# A helical minibinder against an MmcQ/YjbR family protein

A helical glutamate, flanked by leucines and a histidine, sits at the center of the site on this target, an MmcQ/YjbR family DNA-binding protein from Cytophagales. Nothing was assayed: all structures and binding effects were predicted by a model.

Target: MTNNQFAELVLSFEGVIEHAHFDRRAFKVDKKRIFTTLQESSQTANVRLSIEEQKIFCDYGPSIFPIPNKWGDQGWTTLDLAHLEKHLVLEILTSGYQLVFQK

Starting binder: MREIWRDLQRAVRAAGARGDEDGMIRAYLRARDRIRDVYRKGLGLSKERYARLRKKFHDFASREVRAAQRRAAAQ

A model of the two together, with the target as the first chain:
């Protein structure tokens, strides 16, 4: 999946807006927290997931892994987009999007 | 669970027969949400079984999507 394909996919979710955050493209639901970012230079995305969803998706393959620090311990998960298909990325993004609305 | 699995198979295969990849993915996501709802409501679905069902449903939908992509590429 390309950087542009990822950005289009994220922006297709209702209420999602983009803003720059240093060297990344950050995406949030209006009045909510950032739930995913894109780093175009490395063709990677980070998505915030519940710990349970992170474990589920990380077991699917090596292109989905926790950020190796405290952010990863809180559910932030890196996607290696070059090795991921649209249907899997959409599934992961749907989980991250749904988490935004959980209390 | 057998009802959710049967509904998933029917919906994914029907969309795949139409060449509707986005429809296949949406059918899968609806089934995923149904499993999650059963799990969250504590209706007898363990964490381990929930994870296995998630993977089973994912693997089925992924196979069907890839098969539909191959059919489209062959035309």
């Amino acid at each position: 999946m390309t950087n542009n394909q990822f950005a289009e996919l994220v922006l297709s979710f209702e209420g999602v807006i983009e803003h720059a955050h240093f060297d990344r493209r950050a995406f949030k639901v209006d009045k909510k927290r950032i739930f995913t970012t894109l780093q175009e230079s490395s063709q990677t995305a980070n998505v915030r997931l519940s710990i349970e969803e992170q474990k589920i998706f990380c077991d699917y393959g090596p292109s989905i892994f926790p950020i190796p620090n405290k952010w990863g311990d809180q559910g932030w998960t890196t996607l290696d987009l070059a090795h991921l298909e649209k249907h899997l990325v959409l599934e992961i993004l749907t989980s991250g999007y749904q988490l935004v609305f959980q209390k | 669970m057998r009802e959710i699995w049967r509904d998933l198979q029917r919906a994914v295969r029907a969309a795949g027969a139409r060449g509707d990849e986005d429809g296949m993915i949406r059918a899968y996501l609806r089934a995923r949400d149904r499993i999650r709802d059963v799990y969250r409501k504590g209706l007898g679905l363990s964490k381990e079984r929930y994870a296995r069902l998630r993977k089973k449903f994912h693997d089925f939908a992924s196979r069907e999507v890839r098969a539909a992509q191959r059919r489209a590429a062959a035309q």

The 75-residue binder met the target with its second and third helices, which converged on that glutamate, Glu91. Each mutant was made from, and compared with, the current lead, initially the starting binder.

## L29S + D33Y + H58F

This mutant was predicted to bind far worse and could not be placed reliably. In the binder, Leu29 had rested against target Glu91 and Thr94, while Asp33 and His58 had hydrogen-bonded to target Gln98 and Glu91, respectively. Serine offers little packing surface, and phenylalanine lacks histidine's polar nitrogens.

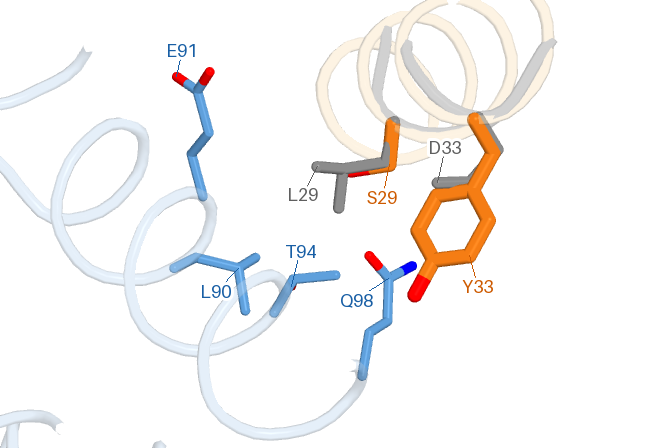
D33Y and L29S overlaid on the earlier pose near target Glu91, Thr94 and Gln98, with old side chains gray, new ones orange and target residues blue. The close-ups each come from a single predicted structure, whose polar contacts are dashed; only those that persist from model to model count as bonds in the text.

## A14E + V65Y

Predicted affinity was essentially unchanged, and the lead was kept. Binder position 14, on helix 1, made no lasting target contact. On helix 3, Tyr65 lay against target His87 as valine had, suggesting room for a ring.

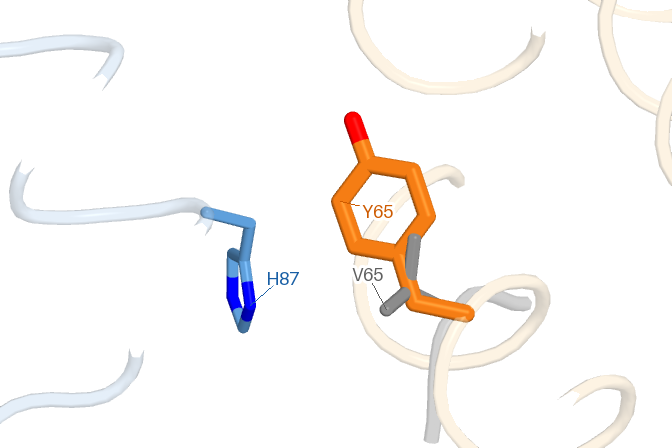
V65Y beside target His87.

## K47R + V65Y

This pair came out level with the current lead in the prediction and was not adopted. Lysine and arginine at binder position 47 both merely grazed target Glu52, and Tyr65 again reproduced valine's contact.

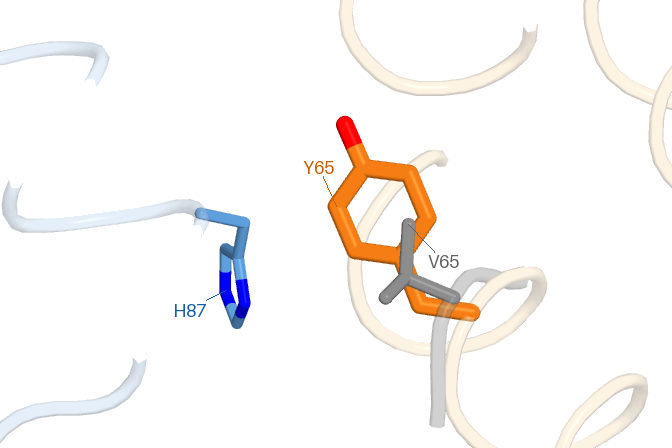
V65Y and the target's His87.

## D22T + R36V + V65E

These mutations were predicted to destabilize the complex. The binder lost Asp22's salt bridge to target Lys86 and Arg36's hydrogen bond to target Gln98. Its new Glu65 hydrogen-bonded to target His87 but approached target Glu85, a potential repulsion. Elsewhere, it traded some bonds to target Glu91 for others to Glu53.

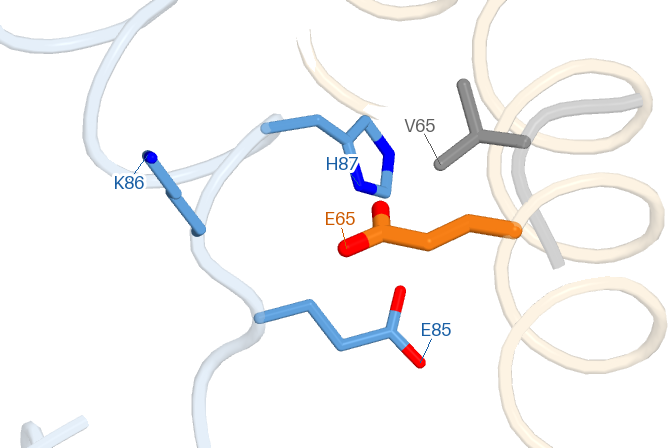
V65E near target Glu85, Lys86 and His87.

## L29V + R32H

Predicted affinity decreased sharply, leaving no dependable binding mode. Binder Arg32, on helix 2, had lain along target Glu91 and hydrogen-bonded to its backbone and to target Ser95 and Gln98. Histidine probably cannot span that network, and valine has less reach than leucine.

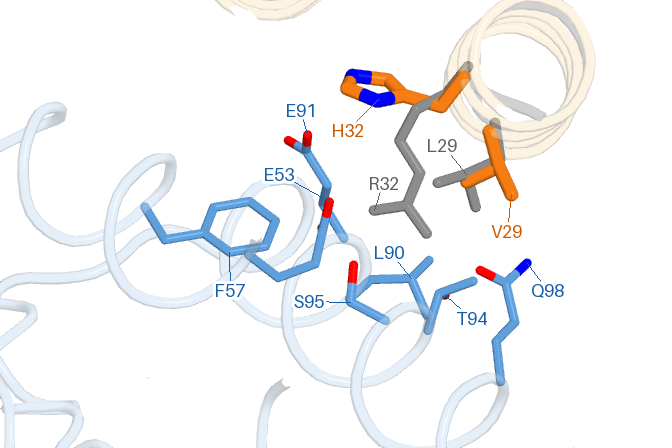
R32H and L29V overlaid on the earlier pose near target Glu91, Thr94, Ser95 and Gln98.

## L29Q + D33Y

The mutant came out far behind in the prediction, with its position uncertain. Glutamine put a polar amide where binder Leu29 had supplied nonpolar packing, and a bulky ring replaced the carboxylate bonded to target Gln98. Either could have been responsible.

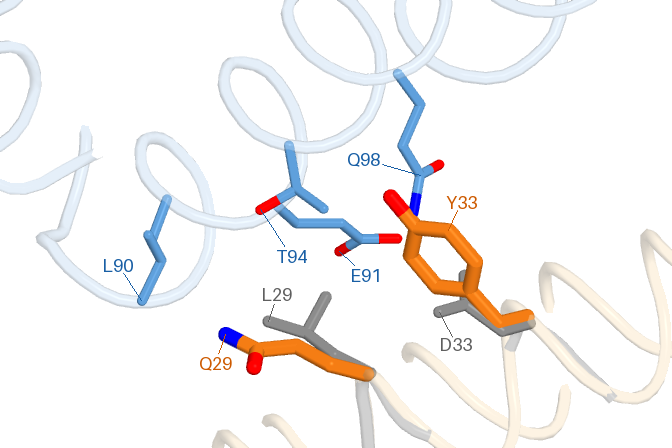
L29Q and D33Y superimposed on the earlier pose near target Glu91, Thr94 and Gln98.

## R32M + Y50L + R66E

This combination was predicted to destabilize the complex greatly, and no clear arrangement emerged. Methionine is long but lacks the hydrogen-bond donors of binder Arg32. R66E reversed a charge that had paired with target Glu85, whereas binder Tyr50 had only brushed the target.

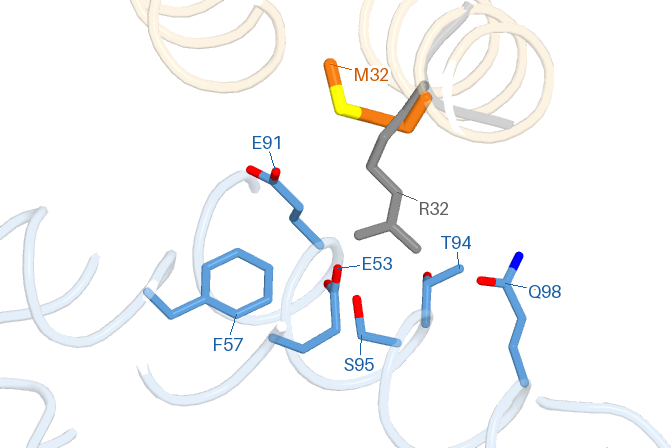
R32M overlaid on the earlier pose near target Glu91, Ser95 and Gln98.

## Y28I + K55D

The pair was predicted to bind much worse, without a credible docked structure. Binder Tyr28 had both leaned on and hydrogen-bonded to target Glu91, and isoleucine cannot make that bond. K55D replaced a long chain lying against target Tyr60 with a short acid, facing an already acidic site.

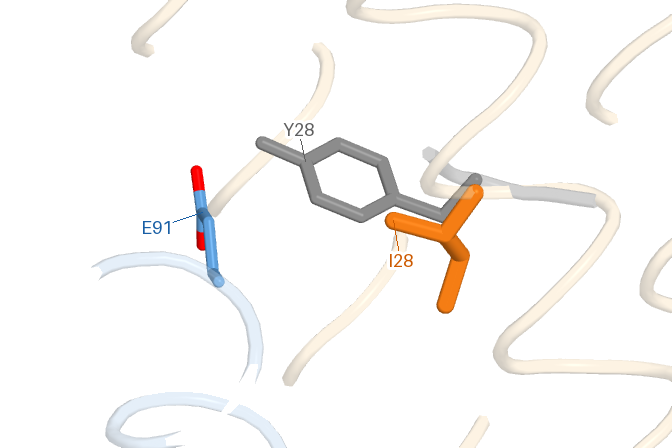
Y28I laid onto the earlier pose beside target Glu91.

## R32H + R54F

Predicted affinity fell steeply. Binder Arg54, on helix 3, had formed salt bridges with target Glu53 and Glu91. The mutant docked differently, with its His32 against target Thr94 and its Phe54 against target Leu90, Glu91 and Thr94. This packing apparently could not replace the arginines' polar network.

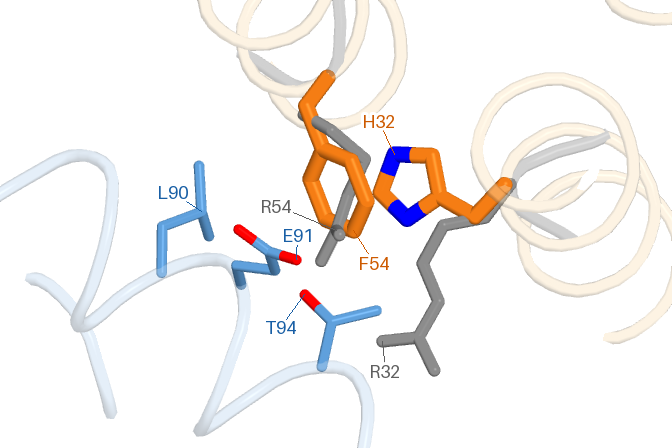
R54F and R32H near target Leu90, Glu91 and Thr94, with the old binder laid onto the new pose.

## R26Q + Y39F + V65Y

This mutant was predicted to stabilize the complex and became the current lead. Binder Phe39 still rested on target Glu52, though without tyrosine's hydrogen bond. That glutamate gained a salt bridge from binder Arg40 and a hydrogen bond from binder Tyr50, while binder Arg36 paired with target Glu53.

Removing the hydroxyl may have freed target Glu52 for other partners, but Y39F was never tested alone. Binder position 26 made no persistent contact, and Tyr65 kept the packing on target His87.

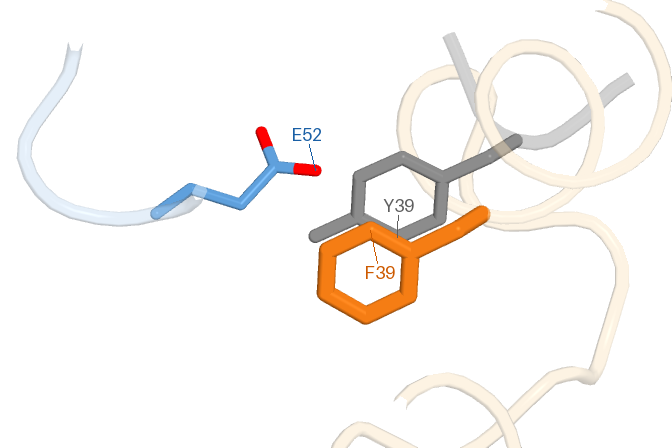
Y39F beside target Glu52.

## R40Q + Y50F

The mutant fell far behind the current lead in the prediction and had no well-defined placement. Both mutations removed newly acquired bonds to target Glu52: glutamine lacks the charge of binder Arg40, and phenylalanine lacks the hydroxyl of binder Tyr50.

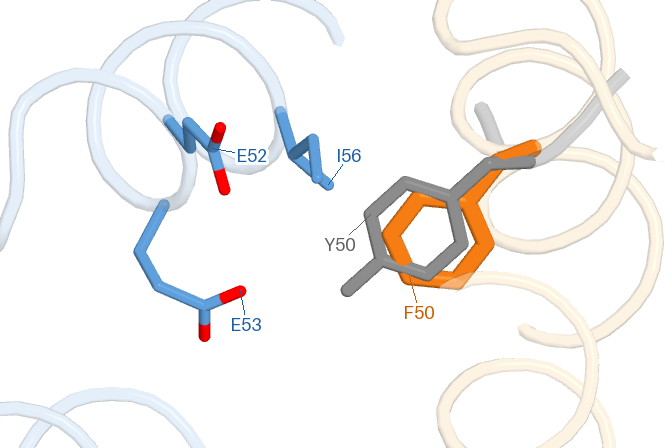
Y50F near target Glu52, Glu53 and Ile56.

## D33Q + R40T + Y65K

Predicted affinity dropped greatly, and the docking became unreliable. Threonine could not reproduce binder Arg40's salt bridge to target Glu52. The other mutations altered the binder's hydrogen-bond partner for target Gln98 and removed the ring against target His87, so the cause remained ambiguous.

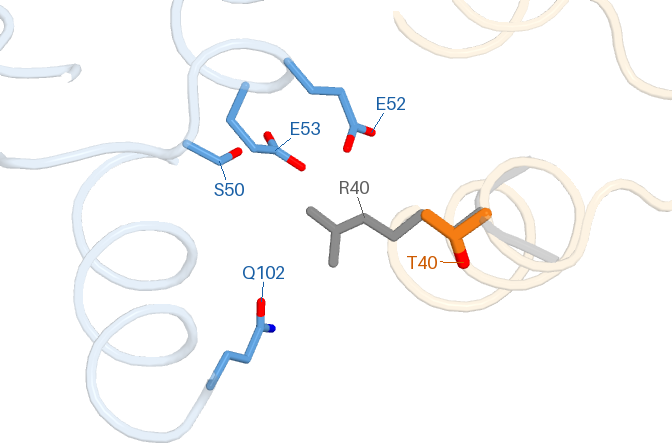
R40T overlaid on the earlier pose near target Glu52 and Glu53.

## Y28R + R32K + R40V

These mutations were predicted to weaken binding severely, with no convincing orientation. In the current lead, binder Arg32 also formed a salt bridge with target Glu91. Lysine keeps the charge but not the broad guanidinium group that bonds in several directions. Binder Tyr28's ring and Arg40's charge disappeared too.

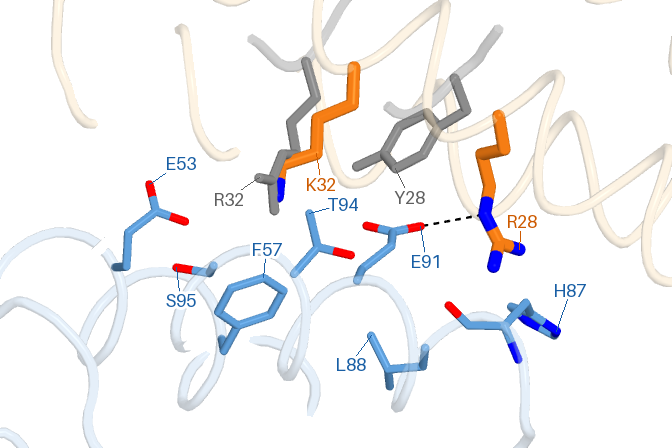
R32K and Y28R near target His87, Glu91 and Ser95.

## R36Y + Y50H

This pair was predicted to bind much worse. Binder Tyr36 made no lasting contact where arginine had engaged target Glu53 and Gln98. Binder His50 only skimmed target Glu52 and Ile56, which the longer tyrosine had covered. Binder Arg40 also lost its salt bridge, suggesting that these contacts supported one another.

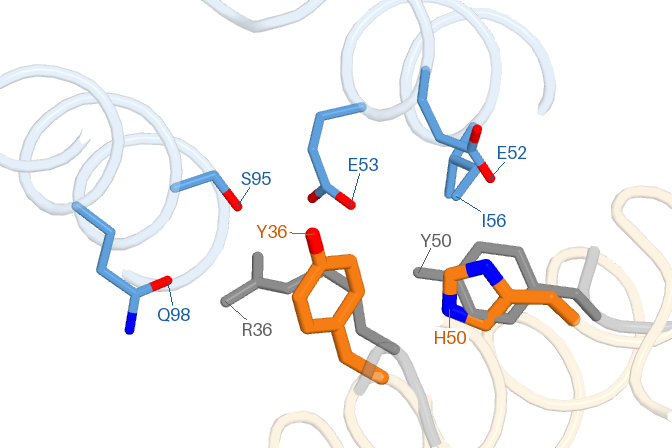
Y50H and R36Y near target Glu52, Glu53, Ile56 and Gln98.

## L29R + R32Y

The complex was predicted to be strongly destabilized, and its geometry was uncertain. Moving the binder's arginine one helical turn, from 32 to 29, gave up leucine's nonpolar contact with target Glu91 and left a neutral ring at the center of the network. Nearby positive charge was apparently insufficient.

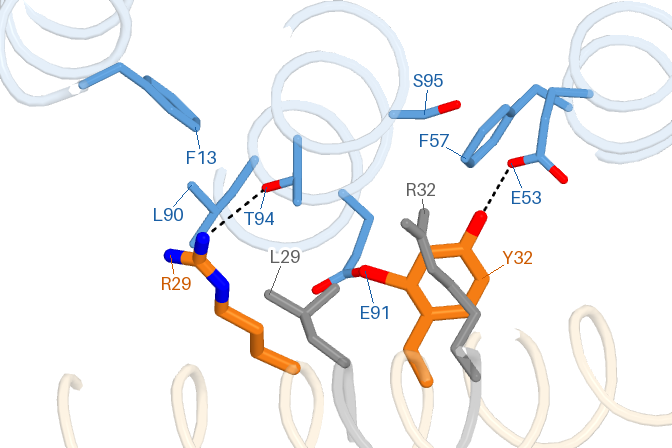
R32Y and L29R near target Glu91, Thr94 and Ser95.

## D33W + Y50W + H58Y

The mutant trailed by a wide margin in the prediction and lacked a trustworthy placement. All three side chains grew. Binder His58 had fitted against target Tyr60 and Leu88, where crowding is plausible, and the tryptophans replaced hydrogen-bond partners of target Gln98 and Glu52.

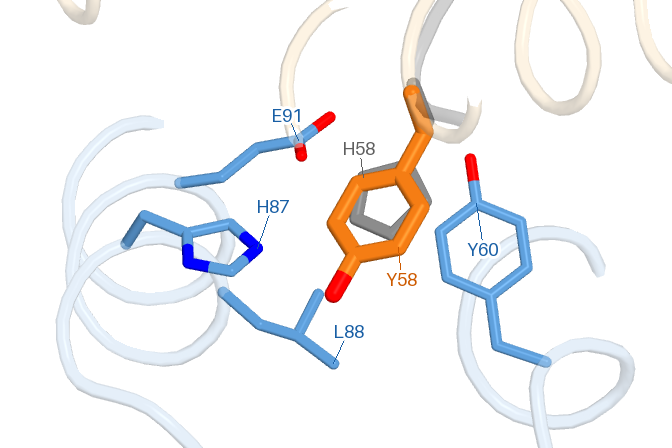
H58Y overlaid on the earlier pose near target Tyr60 and Leu88.

## E48A + A51Y

Predicted affinity increased, and this mutant became the current lead. On binder helix 3, Ala51 had made no steady contact, but tyrosine reached target Lys55 and Ile56, whose hydrocarbon portions suit an aromatic ring. Binder position 48 stayed out of contact, although losing an acid may also have helped.

Binder Arg32 gained a salt bridge to target Glu53, while binder Lys55 and Ser62 lost contacts with target Tyr60 and His87, respectively.

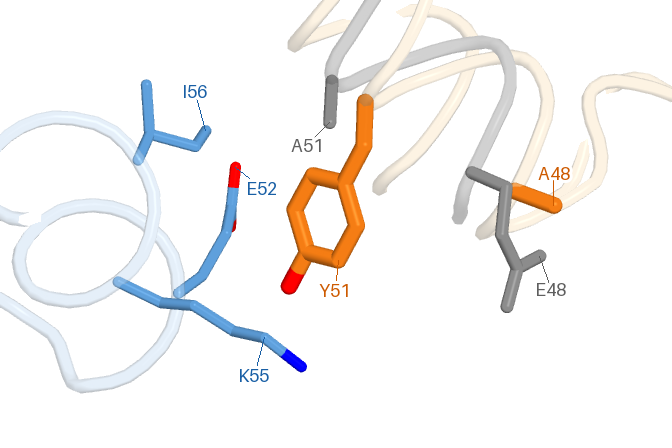
A51Y and E48A near target Glu52, Lys55 and Ile56.

## L29A + R36N

The mutant came out far behind the current lead in the prediction. Neither shortened side chain held on to the target, and binder Arg32 lost its salt bridges to target Glu53 and Glu91. Binder Leu29 and Arg36 may therefore help position that arginine. Regained contacts from binder His58 and Ser62 did not compensate.

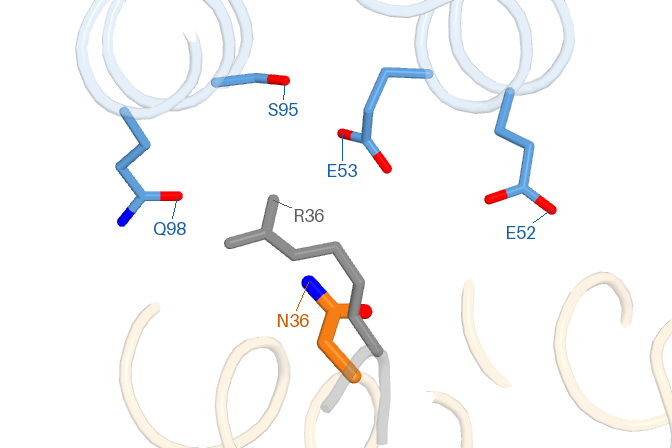
R36N near target Glu53, Ser95 and Gln98.

## The final design

The best design carried R26Q + Y39F + E48A + A51Y + V65Y. It was predicted to bind far better than the starting binder, with a confidently modelled interface.

Final binder: MREIWRDLQRAVRAAGARGDEDGMIQAYLRARDRIRDVFRKGLGLSKARYYRLRKKFHDFASREYRAAQRRAAAQ

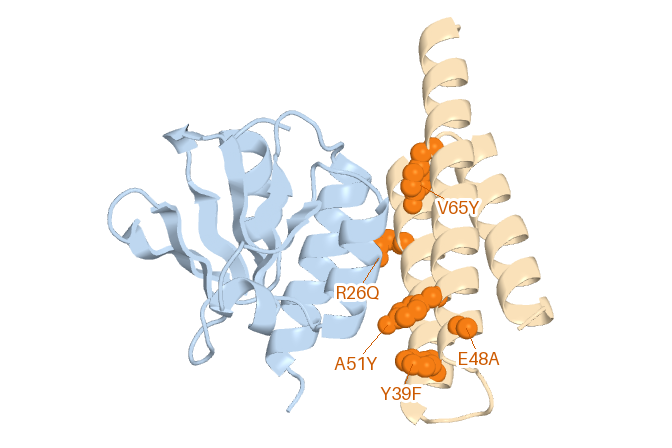
The final complex, with the target pale blue, the binder pale orange and side chains that differ from the start as orange spheres.

## What this target wants

The predictions favored long, positively charged side chains facing the target's glutamates. Binder Arg32 linked target Glu53, Glu91, Ser95 and Gln98, with binder Arg36 and Arg54 also pairing with Glu53, and Arg40 with Glu52. Binder Tyr28 and Tyr50 combined packing with hydrogen bonds to target Glu91 and Glu52, respectively, and binder Asp33 bonded to target Gln98.

Around this network, the predictions favored nonpolar or aromatic packing: binder Leu29 on target Glu91, Ile25 on Leu90, Phe39 on Glu52, Tyr51 on Lys55 and Ile56, and His58 on Tyr60. Valine and tyrosine both suited binder position 65.

They disfavored replacing the binder's interface arginines, its Leu29 or its hydrogen-bonding tyrosines at 28 and 50, as well as putting bulky rings at 33 or acids near target Glu85. Because every mutant combined mutations, these preferences remain inferences.